# Reading a nanobody interface with a Crinkler domain protein

The target is a Crinkler effector N-terminal domain-containing protein from Serendipita indica: MASEQNSKFFFADINNPQHVAMVTLSRSDTVGELQHQIQQRRYKDVNPFKIDLFQVDISDEGDLAQKIEEKSKDLGSPLRATYPIYEYYASPPPAKMVHILVRCSASPHDELRDKEEARGRRRPRCEAKKDP

The starting binder is a 116-residue nanobody: EVQLVESGGGLVQAGGSLRLFCAASGFTVSSYNMAWLRQAPGKRREWVALIETDGTTGYADSVKDRFTISRDNAKNTVSLQMNSLKPEDTAIYFCARIENYRYSLWGQGTQVTVSS

The site comprises the target's Y86–P94 stretch, a helical piece followed by a loop, along with its N-terminus and the area around its Q55–D57. Numbering is sequential along each chain, not an antibody scheme, and residues belong to the binder unless marked as the target's. All structures and binding effects here are computed, not measured.

## CDR2 and CDR3 along the site

G58 and Y59 graze the target's N-terminus, and Y103 rests on target A90. Where does the mutant with G58→N, Y59→N and Y103→K stand against the starting design?

Far behind in predicted binding. No reliable bound arrangement emerges. Lysine may cover target A90 less well than a ring does, though any of the substitutions could be responsible.

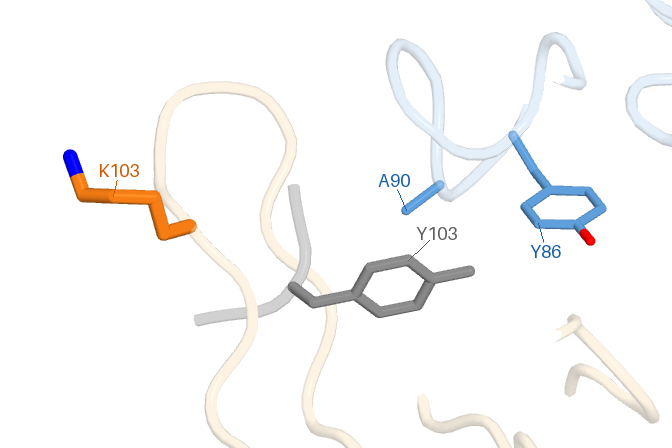
Y103→K overlaid on the earlier pose near target Y86 and A90, with the old side chain gray, the new one orange and target residues blue. In every panel, a dashed line is a polar contact in that particular model; the text counts only contacts that most of the models share.

R102 lightly brushes target Q55 and A90. Is R102→W predicted to improve on the starting design?

No, it is a large predicted step backward, with no convincing placement on the target. Such light contacts do not explain the loss, but arginine's charge or reach may matter here.

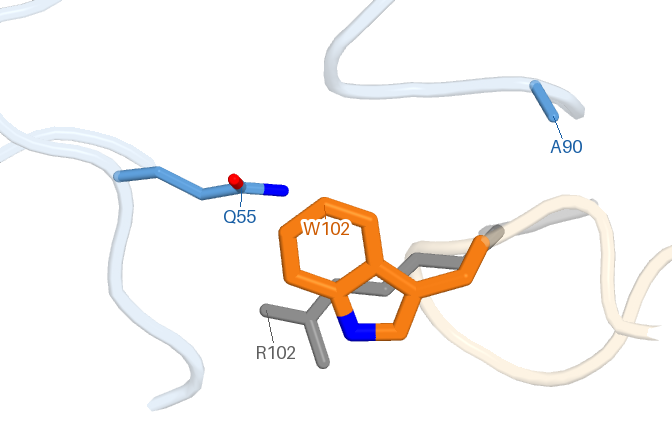
R102→W overlaid on the earlier pose beside target Q55 and A90.

Y101 lies against target Y89, P93 and P94 and pairs backbones with target A90, while G58 and Y59 skim target S3. Do G58→R, Y59→K and Y101→M improve binding?

No, predicted binding falls. R58 forms a salt bridge with target E4, and M101 keeps the backbone bond and the same packing partners. A flexible methionine may suit this ring-rich surface less well than tyrosine, but its effect is not isolated.

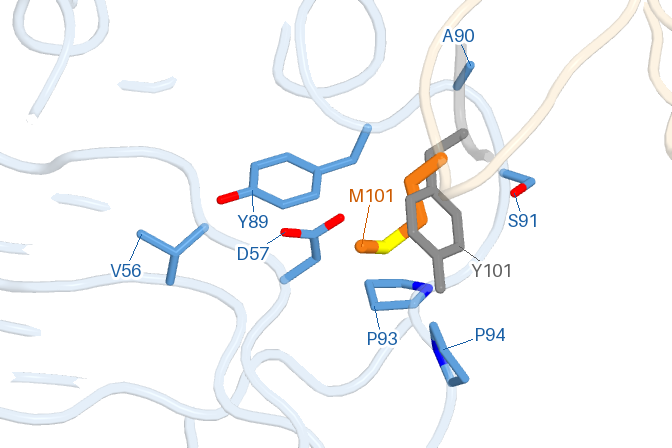
Y101→M among target Y89, A90, P93 and P94.

T57 makes a backbone hydrogen bond to target S3, Y59 grazes that serine, and I98 covers target A90 and S91. Are T57→Y, Y59→S and I98→N together affinity-enhancing, reducing or neutral?

Strongly reducing, by prediction, and the binder finds no clear position. One possible cause is the cost of burying a polar amide where isoleucine sat.

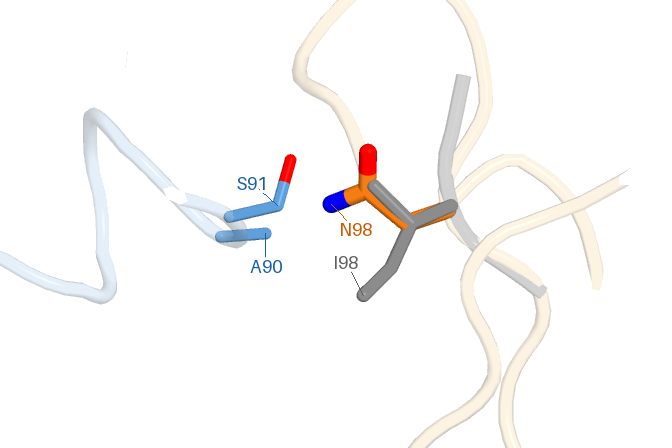
I98→N overlaid on the earlier pose at target A90 and S91.

G58 and Y59 sit loosely by target S3, and Y101 bonds to the backbone of target A90. Where do G58→N, Y59→S and Y101→P leave the design?

Far behind the start in the modelling, without a dependable complex. Proline lacks both an aromatic ring and a backbone NH, so it may disrupt packing and pairing, although the CDR2 substitutions could contribute.

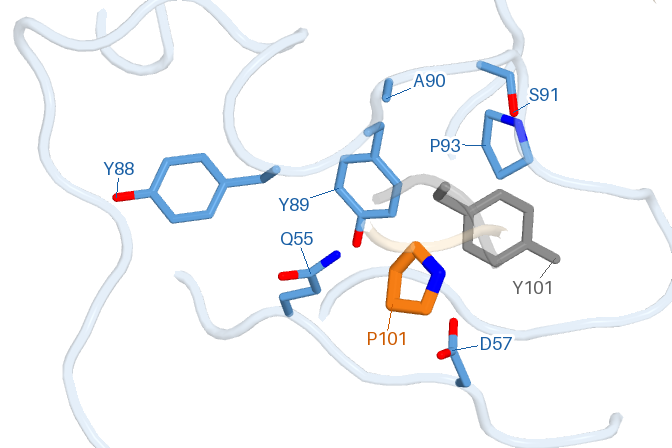
Y101→P overlaid on the earlier pose near target Y89, A90 and P93.

Y59 skims target S3, and I98 and Y103 both lean on target A90. Are Y59→W, I98→V and Y103→W expected to be an improvement?

Yes, predicted binding improves, and all three carry forward. W59 lies against target S3, V98 and W103 cover target A90, and W103 hydrogen-bonds to the backbone of target Y86. R102 also gains a salt bridge with target D57, while E52 leaves target P92. The indole at 103 plausibly helps by offering both a broad face and an NH donor, but the gain belongs to the set.

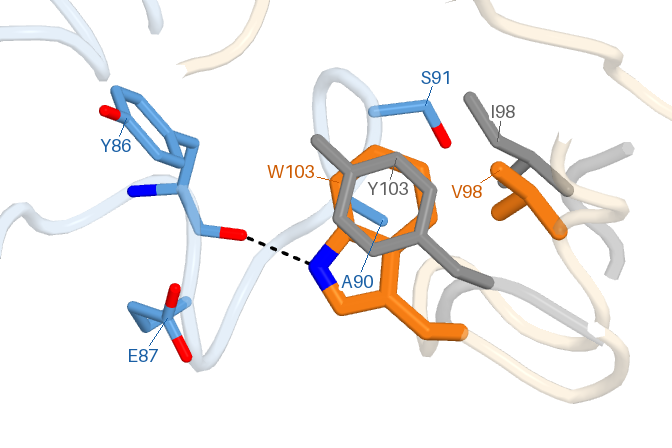
Y103→W and I98→V beside target Y86, A90 and S91.

G58 has only glancing contact with target S3. Does G58→S improve on the best design so far?

Yes, it is a computed improvement and is kept. S58 itself only brushes target Q5 and R27. However, E52 returns to target P92, and W59 trades packing against target S3 for a backbone hydrogen bond to target Q5. Replacing flexible glycine may help by settling its neighbours.

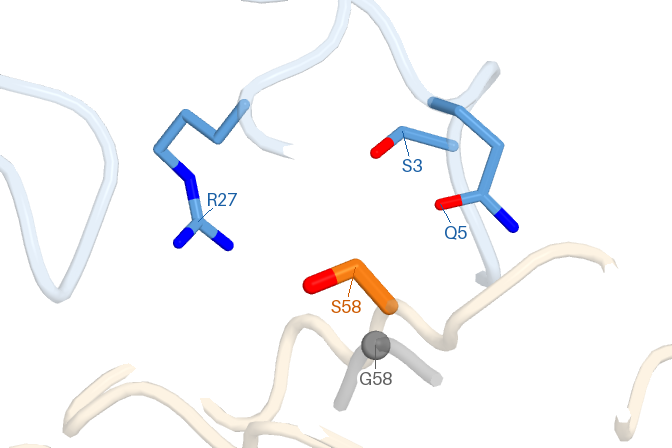
G58→S near target S3, Q5 and R27.

## Around the target's D57 and Y86–P92

E52 touches target P92, R102 pairs with target D57, and W103 bonds to target Y86. Do E52→Y, R102→N and W103→Y raise affinity, lower it or leave it alone?

They sharply lower predicted affinity, leaving no trustworthy structure. Asparagine cannot form the salt bridge, which may be part of the cause.

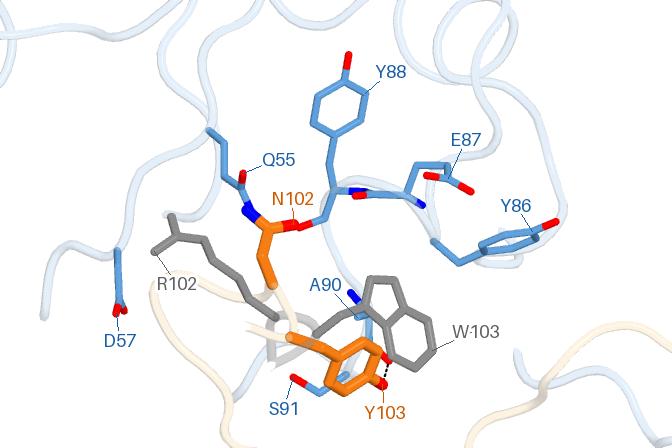
R102→N and W103→Y overlaid on the earlier pose near target Q55, D57, Y86 and A90.

W59 contacts target Q5, R102 target Q55 and D57, and W103 target Y86 and A90. Where does the mutant with W59→Y, R102→T and W103→Y stand?

Far behind the best design so far, as modelled. Y59 keeps its backbone bond, but T102 merely grazes target A90, and Y103 loses the bond to target Y86. Every replacement of R102 has accompanied a large drop, suggesting that its long, positive side chain suits this spot.

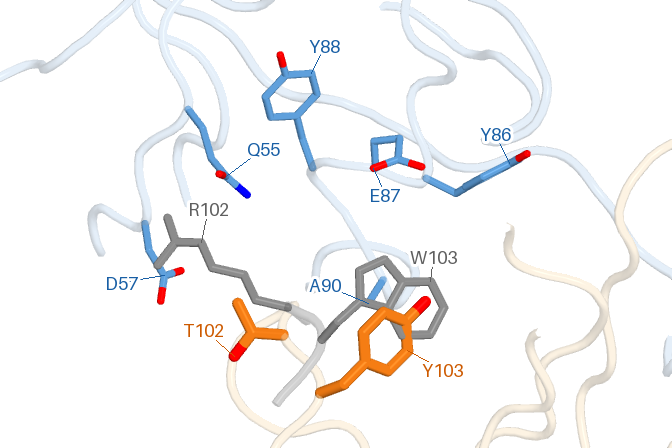
R102→T and W103→Y near target Q55, D57, Y86 and A90.

N33 hydrogen-bonds to target S91, T57 now has no lasting contact, and W103 bonds to target Y86. Are N33→D, T57→L and W103→Y predicted to help?

No, they are predicted to be roughly equal and are not kept. D33 holds target S91, and W47 gains contact with target R27, while Y103 lacks the bond to target Y86 and the links to target D57 disappear. Those bonds seem dispensable here, or compensated, so R102 may offer more than its salt bridge.

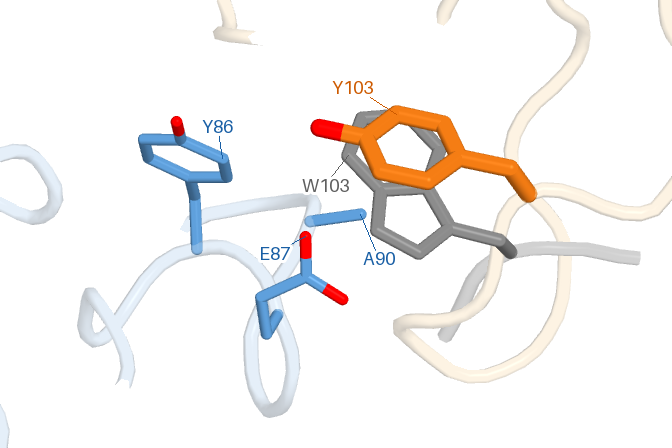
W103→Y beside target Y86, E87 and A90.

N33 bonds to target S91, E52 rests on target P92, and E99 has no stable partner on the target. Is the mutant with N33→D, E52→M and E99→A an improvement?

Yes, by prediction, and it becomes the best design so far. D33 and M52 keep the old partners. Elsewhere, R44 meets target Y83, T56 meets target S3, and T57 pairs backbones with target A2. Methionine may suit the nonpolar proline better than glutamate, and less negative charge may help near the target's acidic residues, but these effects cannot be separated.

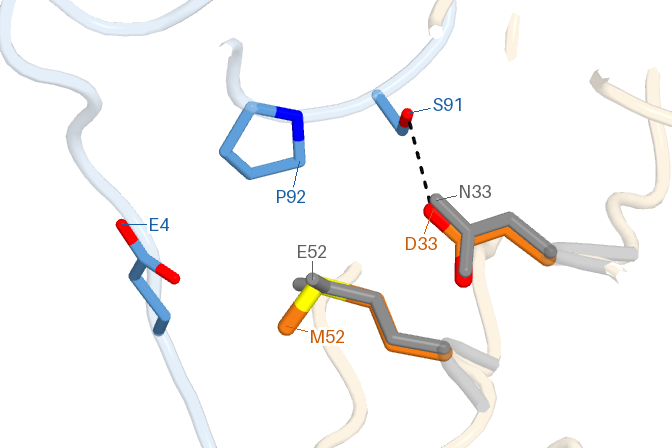
N33→D and E52→M near target E4, S91 and P92.

## The target's N-terminus and S91

T56 lies against target S3 and E4. Is T56→V affinity-enhancing, reducing or neutral?

About neutral in the calculation, so threonine stays. V56 also reaches target A2, while R44 leaves target Y83. The two side chains are similar in shape, suggesting that the hydroxyl matters little.

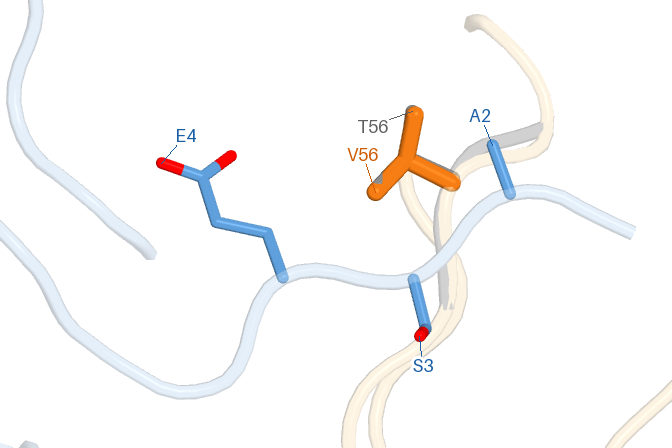
T56→V against target A2, S3 and E4.

T56 touches target S3 and E4, T57 pairs backbones with target A2 and E4, and S58 skims target E4, Q5 and R27. Where do T56→N, T57→I and S58→R place the mutant?

About level in predicted binding, so the design is unchanged. N56 and I57 largely let go, while R58 bonds to the backbone of target E4 but approaches the like charge of target R27. Gains and losses may cancel along an adaptable terminus.

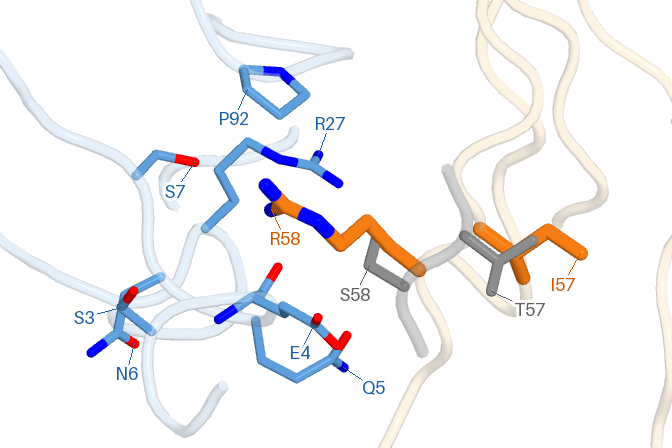
S58→R and T57→I near target E4, Q5 and R27.

D33 bonds to target S91, T56 touches target S3 and E4, and W103 contacts target Y86 and A90. Are D33→Y, T56→S and W103→R expected to improve binding?

No, they are a large predicted step backward, with no credible docking. Tyrosine may crowd target S91, or arginine may replace the ring at 103 poorly, echoing the earlier lysine mutant.

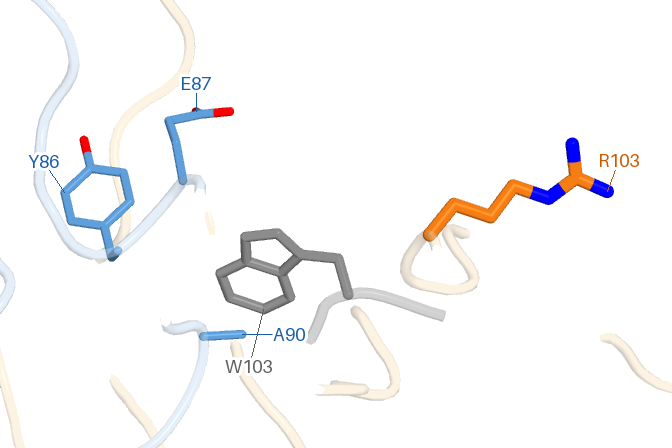
W103→R overlaid on the earlier pose by target Y86, E87 and A90.

L50 sits against target S91. Does L50→I improve on the best design so far?

No, modelled binding is weaker. I50 still touches target S91, but R44, M52 and T56 lose their packing with target Y83, P92 and S3, respectively. Branching closer to the backbone may shift how the binder sits.

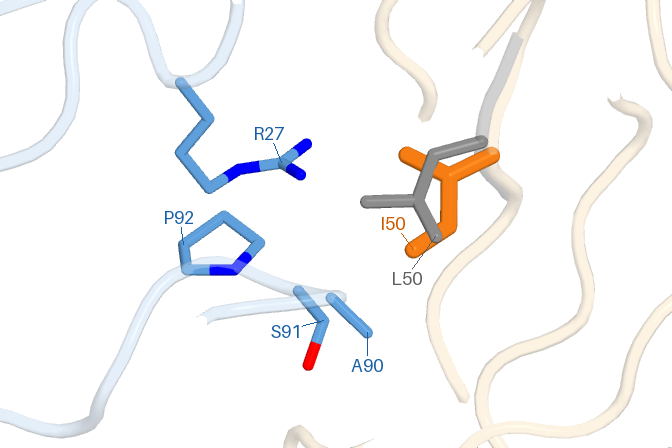
L50→I near target R27, A90, S91 and P92.

L50 touches target S91, W59 target S3 and Q5, and Y101 spans target V56, D57 and the Y89–P94 loop. How should L50→Q, W59→S and Y101→Q be categorised?

As strongly reducing predicted affinity. Both glutamines hydrogen-bond to target A90 and S91, but the tyrosine's broad packing is gone, S59 disengages, and T57 loses target A2. The new polar bonds apparently cannot replace the lost packing.

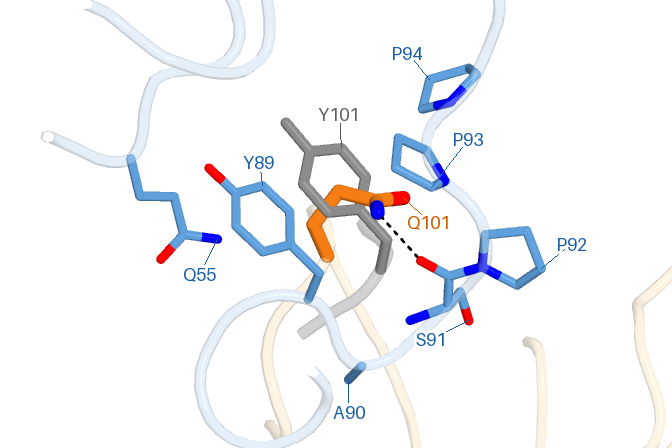
Y101→Q beside target Y89, A90, S91, P93 and P94.

## The whole interface

The overall best design carries N33→D, E52→M, G58→S, Y59→W, I98→V, E99→A and Y103→W, and is predicted to bind far better than the start, with a confidently modelled interface.

Its sequence is: EVQLVESGGGLVQAGGSLRLFCAASGFTVSSYDMAWLRQAPGKRREWVALIMTDGTTSWADSVKDRFTISRDNAKNTVSLQMNSLKPEDTAIYFCARVANYRWSLWGQGTQVTVSS

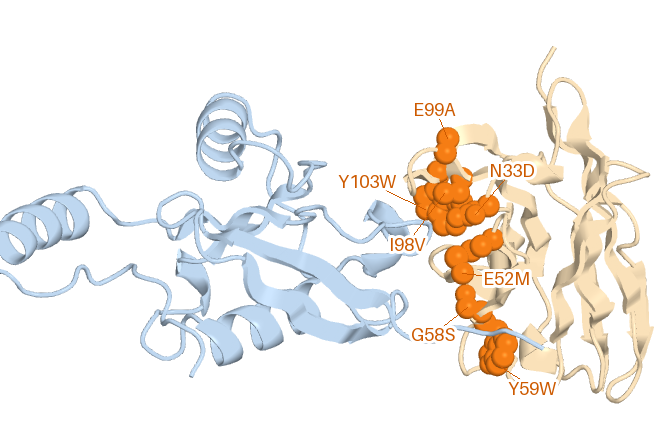
The final complex, with the target pale blue, the binder pale orange and side chains that differ from the start as orange spheres.

What does this target want from a binder?

The predictions favor nonpolar and aromatic cover for the target's Y86–P94 stretch, supplied by W47, L50, M52, V98, Y101 and W103, with a small hydrogen-bonding residue at 33 facing target S91. Single substitutions give the clearest evidence, supporting arginine at 102, leucine over isoleucine at 50, and serine over glycine at 58. Along the target's N-terminus, the favored designs carry W59, while positions 56 and 57 tolerate some variety.

The predictions disfavor replacing R102. Less certainly, because these substitutions come in groups, they also disfavor losing the ring at 101, a positive charge at 103, a polar residue at 98 and a bulky one at 33.